The target is a thiamine-binding protein domain-containing protein from Marinilabiliaceae.

Target sequence: MDFLNKNKVNVAVQVLPVSKSKESYDLVDRAIEAIEKSGVKYVVTPFETVMEGQYDDLMKVVKEVQDVCYDSGAEKLMCYVKIQSVAHVDVTIDDKIAKYSE

Starting minibinder: SHNYTFDFNDEGKVEENIQLAEQALEDFYRMVQNGELEDSESLNLTLDIFGDKFPVTIKKSYFENMSEEGLEHLKQELRQFVLFQIAFLNQ

In silico complex, binder last:
Amino acid sequence: MDFLNKNKVNVAVQVLPVSKSKESYDLVDRAIEAIEKSGVKYVVTPFETVMEGQYDDLMKVVKEVQDVCYDSGAEKLMCYVKIQSVAHVDVTIDDKIAKYSE
Amino acid sequence: SHNYTFDFNDEGKVEENIQLAEQALEDFYRMVQNGELEDSESLNLTLDIFGDKFPVTIKKSYFENMSEEGLEHLKQELRQFVLFQIAFLNQ
């Protein structure tokens, strides 16, 4: 039983790369670009990127953003991942946006 | 645009400087809510954490429909970012 792939989850990812040759914002931009090219639904916040979709798809993207950072010159990387899932119910970005909107 | 640099290189001042950064978020939010800013304006923070500089740009539009709860959440995200980065760099 693949419970975590039955419903959409949210995965928030925040990469904090360190590089001698590149500024951190350049590497973060490459990571966001990888998320965009993956085709998953996402929103960029000031401190993290929230993705929505199937668990396995999103975790593949989490690996891809780290790979891109290292391929682009990162020497060290902290990657924070926050996962939200609810049994038998989709978790959506739209619900989160509504919570913090007037 | 409104530009700030906050320095977190002195552990004895980290909490004070987090609070100053949170105040900058609130001040900008209040200006947006009061109609005091042009659409092209942004809040530009540079967070200097042990010599690593983390630029954060937040456009006026991000704040325009933000509730008070949303502002407090954004402050907590800033605090969490700074504290987690300090912990990471002290490894």

All structures and binding outcomes here are computed predictions, with no experimental measurements behind them.

## Mutant 1: position 62

Isoleucine in place of Tyr62, in the binder's second helix, is predicted to be very damaging. The tyrosine rests against target Pro46, and the mutant cannot be placed reliably on the target. A flat ring may cover proline better than a branched side chain does. The starting design remains the baseline.

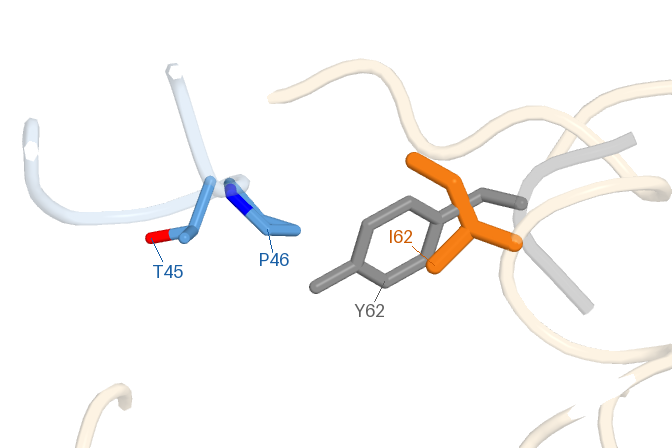
Isoleucine in place of Tyr62 near target Thr45 and Pro46, with the old side chain gray, the new one orange and target residues blue. Dashes in these pictures mark polar contacts in a single prediction; the text goes by what most predictions agree on, which may be fewer bonds.

## Mutant 2: position 67

Arginine in place of the binder's loop residue Ser67 leaves predicted affinity about the same. It keeps the backbone hydrogen bond with target Tyr100, bonds to the backbone of Lys99 and lies along Tyr100 through Glu102. Binder Phe88 meanwhile loses target Lys76 and Leu77, perhaps offsetting the gain. Serine stays.

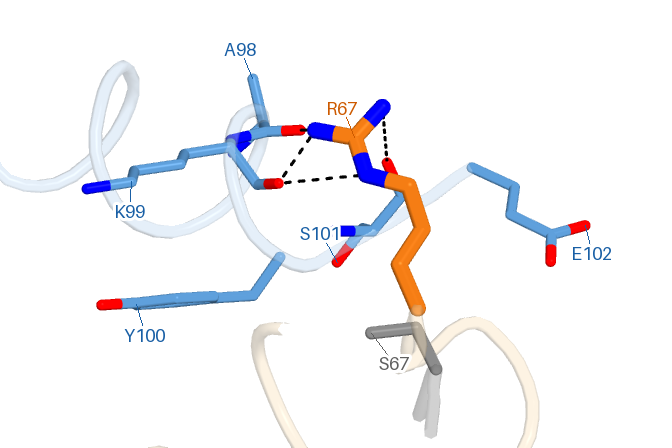
Arginine in place of Ser67, beside target Ala98 through Glu102.

## Mutant 3: positions 29, 74 and 88

With methionine in place of Tyr29, phenylalanine in place of Leu74 and tryptophan in place of Phe88, predicted affinity is much lower. In the baseline, first-helix Tyr29 only grazes target Glu102. On the third helix, Leu74 meets target Pro46 and Phe47, while Phe88 meets target Val18 and Lys76 through Met78. Larger rings might crowd these sites, but the mutant's pose is uncertain and no single replacement can be blamed.

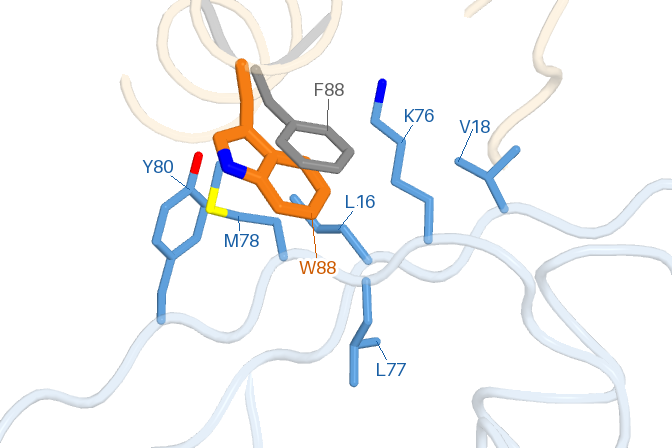
Tryptophan in place of Phe88, laid onto the earlier design's pose near target Val18, Lys76, Leu77 and Met78.

## Mutant 4: positions 69, 74 and 88

Alanine in place of Glu69, phenylalanine in place of Leu74 and methionine in place of Phe88 are together predicted to be harmful. All lie on the binder's third helix, where Glu69 leans against target Tyr100. No dependable pose emerges. Phenylalanine at 74 is shared with the previous mutant, which makes it a suspect without isolating its effect.

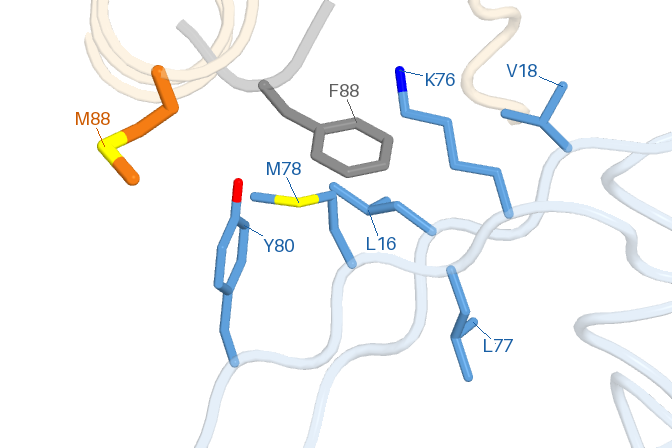
Methionine in place of Phe88, near target Val18, Lys76, Leu77 and Met78.

## Mutant 5: position 84

Alanine in place of Phe84, on the binder's third helix, is predicted to be tolerated. Both residues touch target Tyr80 and hydrogen-bond to it through their backbone, so the large ring appears dispensable. The baseline is unchanged.

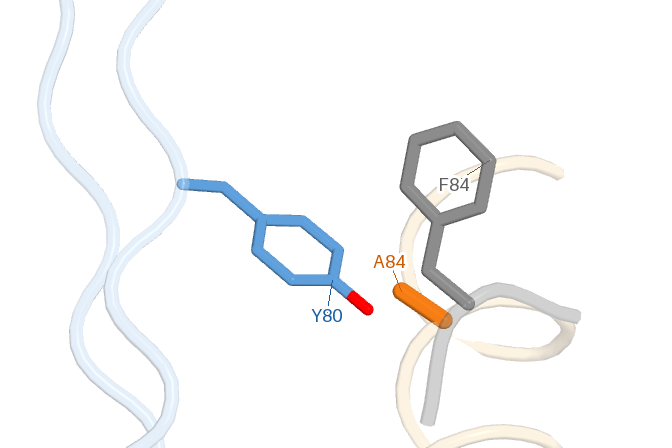
Alanine in place of Phe84, beside target Tyr80.

## Mutant 6: position 78

Predicted affinity is far lower with valine in place of Leu78. This third-helix leucine sits against target Phe47, and the mutant has no reliable placement. Valine branches right next to the backbone, which may suit this helical site poorly.

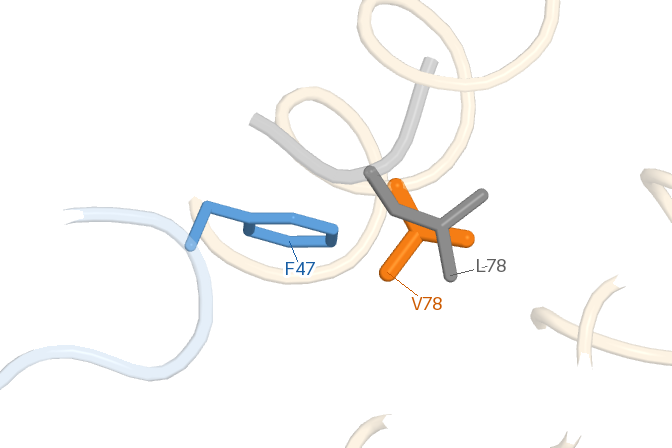
Valine in place of Leu78, beside target Phe47.

## Mutant 7: positions 68, 77 and 78

Isoleucine in place of Glu68, alanine in place of Glu77 and serine in place of Leu78 are predicted to be very harmful. Binder Glu68 only brushes target Glu102, but Glu77 forms a salt bridge with target Lys82 and, like Leu78, touches target Phe47. The pose is unresolved. Losing the bridging charge and a nonpolar side chain may outweigh any relief of repulsion between Glu77 and target Glu48.

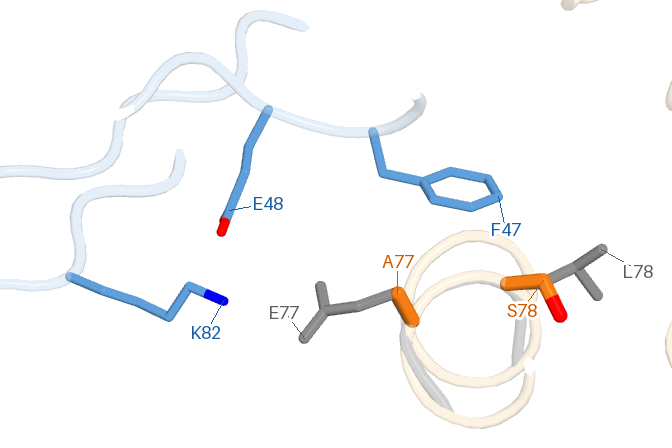
Alanine in place of Glu77 and serine in place of Leu78, laid onto the earlier design's pose near target Phe47, Glu48 and Lys82.

## Mutant 8: position 65

Aspartate in place of Asn65, in a binder loop, is predicted to be damaging. The asparagine shares a backbone hydrogen bond with target Glu102. A new negative charge near that glutamate could be repelled, though the modelled complex is too uncertain to confirm it.

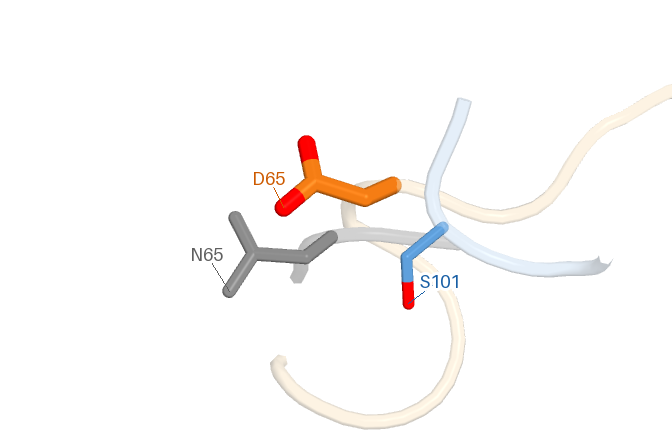
Aspartate in place of Asn65, near target Ser101.

## Mutant 9: position 78

Isoleucine in place of binder Leu78 gives a much lower predicted affinity. Whether contact with target Phe47 survives is unclear, since no trustworthy pose results. Isoleucine matches leucine in size but branches like valine, pointing to shape or helix preference as the likely problem.

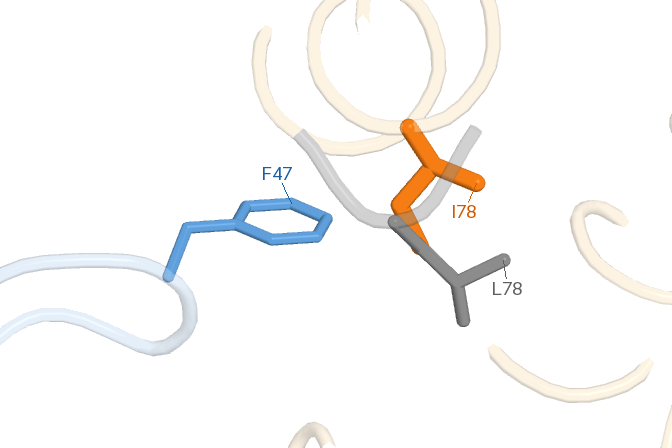
Isoleucine in place of Leu78, beside target Phe47.

## Mutant 10: position 84

Asparagine in place of binder Phe84 is predicted to be advantageous. It stays against target Tyr80 and trades the backbone hydrogen bond to that residue for a hydrogen bond to target Gln14. An amide can engage this polar neighbour as the phenylalanine and alanine side chains cannot, which plausibly explains the gain. This mutant becomes the baseline.

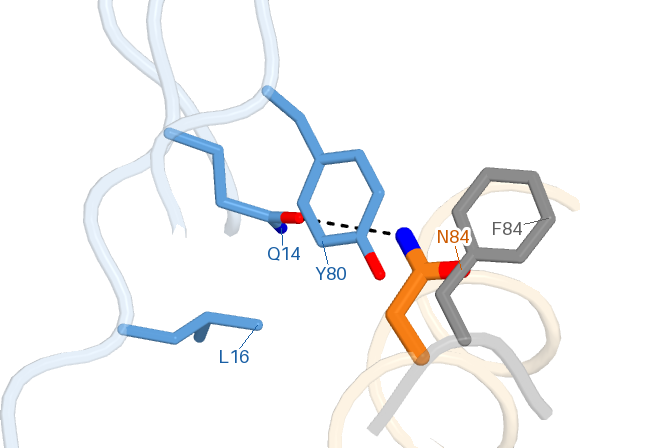
Asparagine in place of Phe84, among target Gln14, Leu16 and Tyr80.

## Mutant 11: position 85

Histidine in place of Gln85, on the binder's third helix, is predicted to be harmless. It retains the contact with target Leu16, reaches Met78 and hydrogen-bonds to Tyr80. The added contacts bring no clear benefit, and the baseline keeps glutamine.

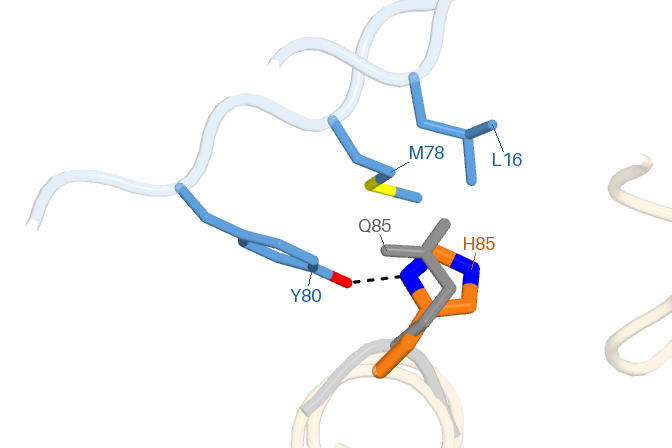
Histidine in place of Gln85 near target Leu16, Met78 and Tyr80, with the old binder laid onto the new pose.

## Mutant 12: position 66

With serine in place of the binder's loop residue Met66, predicted affinity is lower. Methionine only skims target Tyr100, and serine skims both Tyr100 and Glu102, so local contacts explain little. Farther away, binder Phe88 loses a contact with target Leu16, possibly reflecting a small shift of the binder.

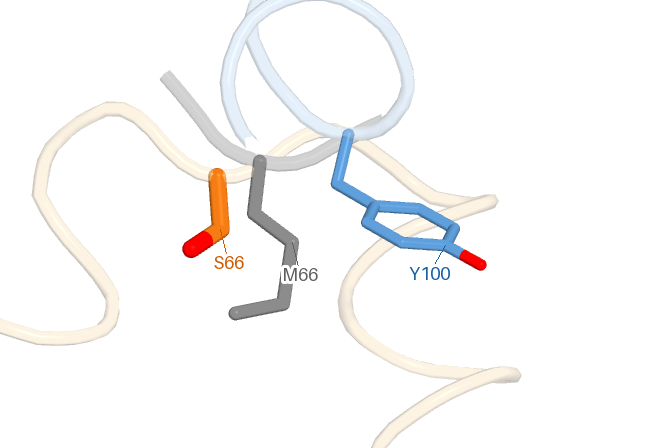
Serine in place of Met66, near target Tyr100.

## Mutant 13: positions 65, 78 and 85

Tyrosine in place of Asn65, with valine in place of both Leu78 and Gln85, is predicted to be severely damaging. The original residues meet target Glu102, Phe47 and Leu16, respectively, and the mutant's position cannot be established. Valine at 78 is very harmful alone in mutant 6 and could suffice here, although the other replacements may contribute.

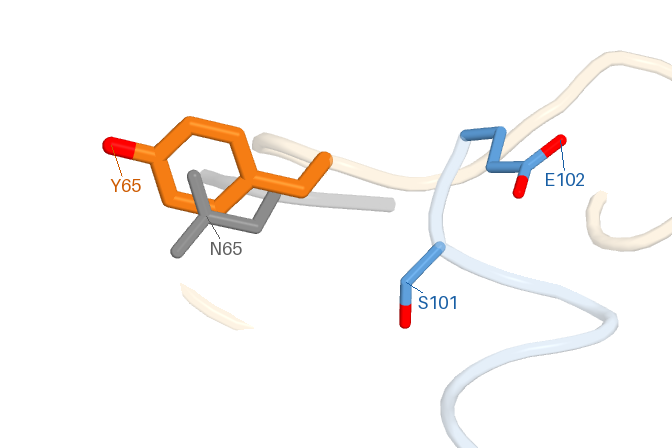
Tyrosine in place of Asn65, near target Ser101 and Glu102.

## Mutant 14: position 54

Predicted affinity is higher with arginine in place of Phe54, on the binder's third strand. The ring's contact with target Ser24 gives way to glancing contacts with Leu16, Ser24, Tyr25 and Val28, and binder Asp52 gains a hydrogen bond to Ser24. A flexible side chain with a polar tip may suit this partly polar patch better. Arginine joins Asn84 in the baseline.

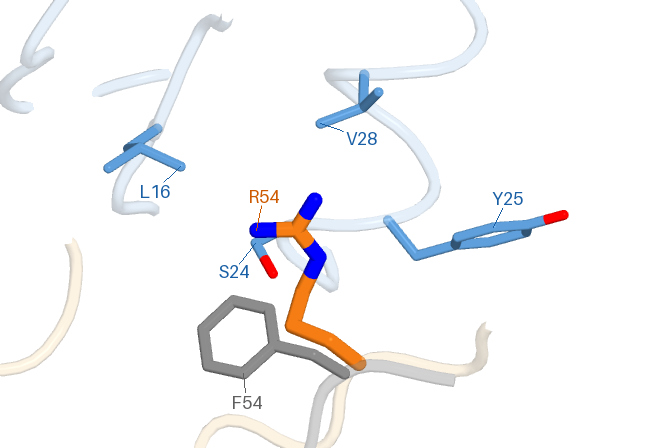
Arginine in place of Phe54, among target Leu16, Ser24, Tyr25 and Val28.

## Mutant 15: positions 66, 67 and 77

Phenylalanine in place of Met66, glutamine in place of Ser67 and lysine in place of Glu77 are predicted to be highly harmful. Binder Lys77 forms a salt bridge with target Glu48, replacing the one to Lys82. Phe66 and Gln67 both lie against target Tyr100, but the hydrogen bonds from binder positions 65, 67 and 73 to the target's tail disappear. New ones from binder Glu69, Asn84 and Phe88 apparently do not compensate. The effects of the loop changes and the charge reversal cannot be separated.

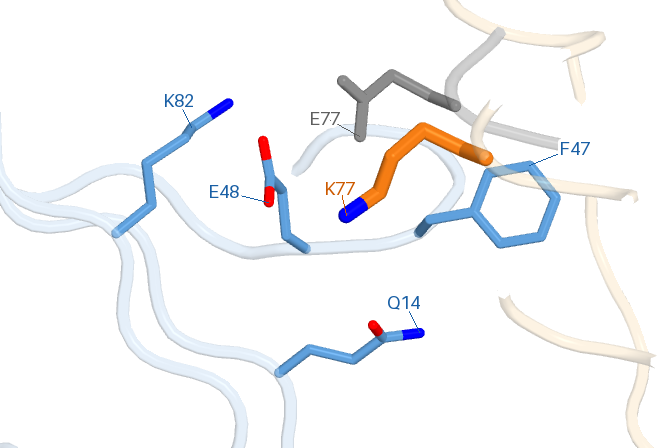
Lysine in place of Glu77, among target Gln14, Phe47, Glu48 and Lys82.

## Mutant 16: positions 47, 52 and 85

Phenylalanine in place of Leu47, isoleucine in place of Asp52 and histidine in place of Gln85 are predicted to be helpful. On the second strand, binder Phe47 settles against the target's own Phe47, which leucine scarcely reaches. Ile52 gives up the hydrogen bond to target Ser24, and His85 stays against target Leu16.

Elsewhere, binder Arg54 closes on target Val28, while Glu77 loses target Phe47 and Phe81 loses target Leu16. The aromatic pairing is a plausible source of the gain, but it is not tested alone. All three replacements enter the baseline.

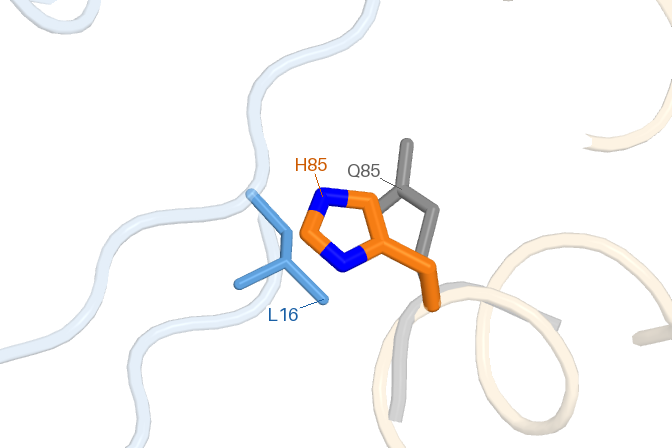
Histidine in place of Gln85, beside target Leu16.

## Mutant 17: position 78

Alanine in place of binder Leu78 is predicted to be tolerated. Like leucine, it touches target Phe47 and favors a helix, consistent with branching near the backbone being the trouble with valine and isoleucine. However, the baseline now has binder Phe47, which may cover for the smaller side chain. Leucine is retained.

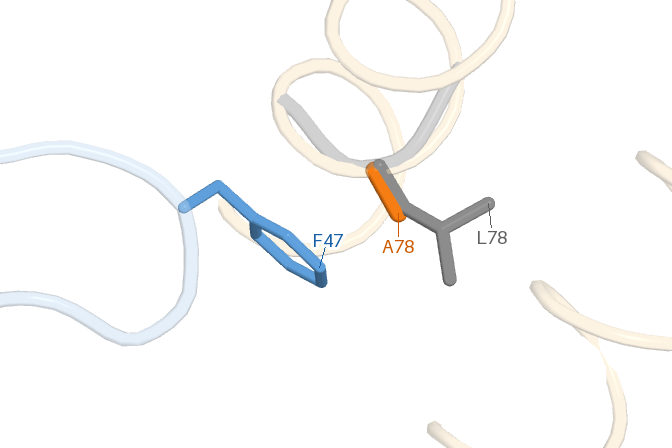
Alanine in place of Leu78, beside target Phe47.

## Mutant 18: positions 54, 67 and 81

Leucine in place of Arg54, asparagine in place of Ser67 and methionine in place of Phe81 lower the predicted affinity. Leu54 loses the contact with target Val28, while Met81 still meets target Phe47. Asn67 bonds to the backbone of target Lys99 through Ser101, and binder Glu69 gains a salt bridge to Lys99, but binder Asn84 loses its bond to target Gln14. The losses may outweigh the gains, with no single replacement clearly responsible.

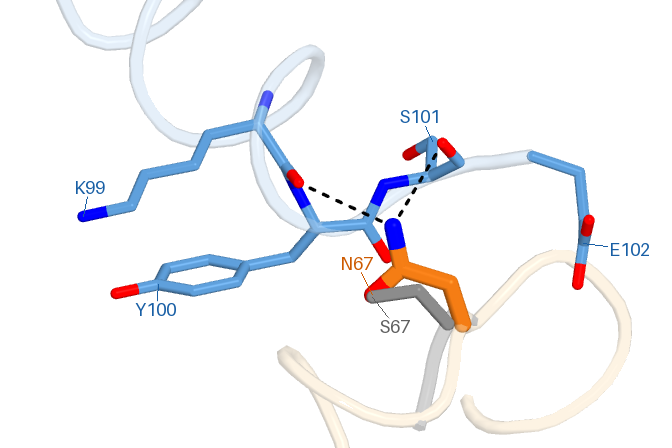
Asparagine in place of Ser67, beside target Lys99 through Glu102.

## Mutant 19: position 90

Lysine in place of Asn90, at the end of the binder's third helix, leaves predicted affinity essentially unchanged. Neither residue makes lasting contact with the target, and the baseline stands.

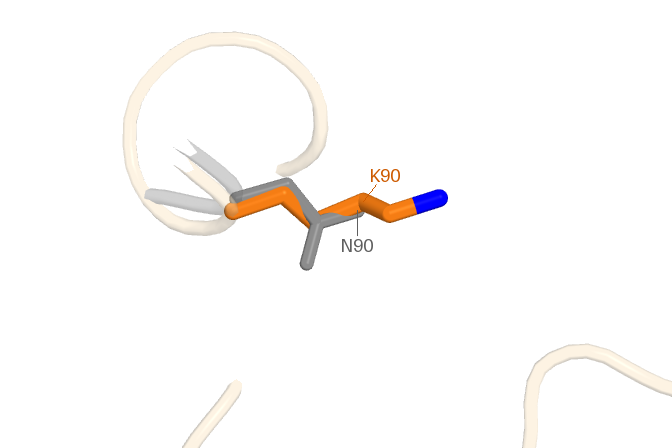
Lysine in place of Asn90, with no target residue close enough to be drawn.

## What the predictions favor

The best design is mutant 16, with far higher predicted affinity than the start. It carries the replacements Phe47, Ile52, Arg54, Asn84 and His85, and its interface is modelled with confidence.

Final sequence: SHNYTFDFNDEGKVEENIQLAEQALEDFYRMVQNGELEDSESLNLTFDIFGIKRPVTIKKSYFENMSEEGLEHLKQELRQFVLNHIAFLNQ

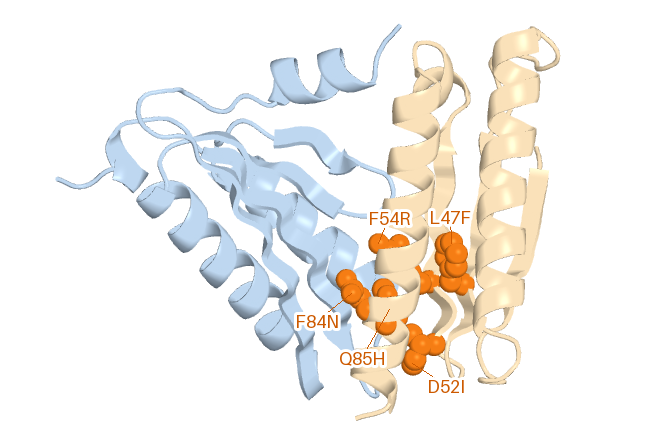
The whole final complex, with the target pale blue, the binder pale orange and side chains that differ from the start as orange spheres.

The predictions favor a nonpolar cradle around target Pro46 and Phe47, built from binder Phe47, Val56, Ile58, Tyr62, Leu74, Leu78 and Phe81. Position 62 strongly prefers tyrosine to isoleucine. Position 78 takes leucine, or alanine in the final background, whereas valine and isoleucine are very damaging in the starting one.

Along the target's strands, the favored design has asparagine at 84 facing target Gln14, glutamate at 77 facing Lys82, and histidine or glutamine at 85 facing Leu16. Binder Phe88 covers the patch around target Val18 and Met78. Near target Ser24 and Val28, arginine at 54 fares better than phenylalanine. Replacements at 74, 77, 81 and 88 appear only in harmful combinations, so the case for keeping each is tentative.

At the target's tail, the predictions favor a loop that holds Tyr100 and Glu102 through backbone hydrogen bonds, with asparagine at 65, methionine at 66 and serine or arginine at 67. They argue against aspartate at 65, serine at 66 and combinations that give up those bonds, even when new contacts appear elsewhere.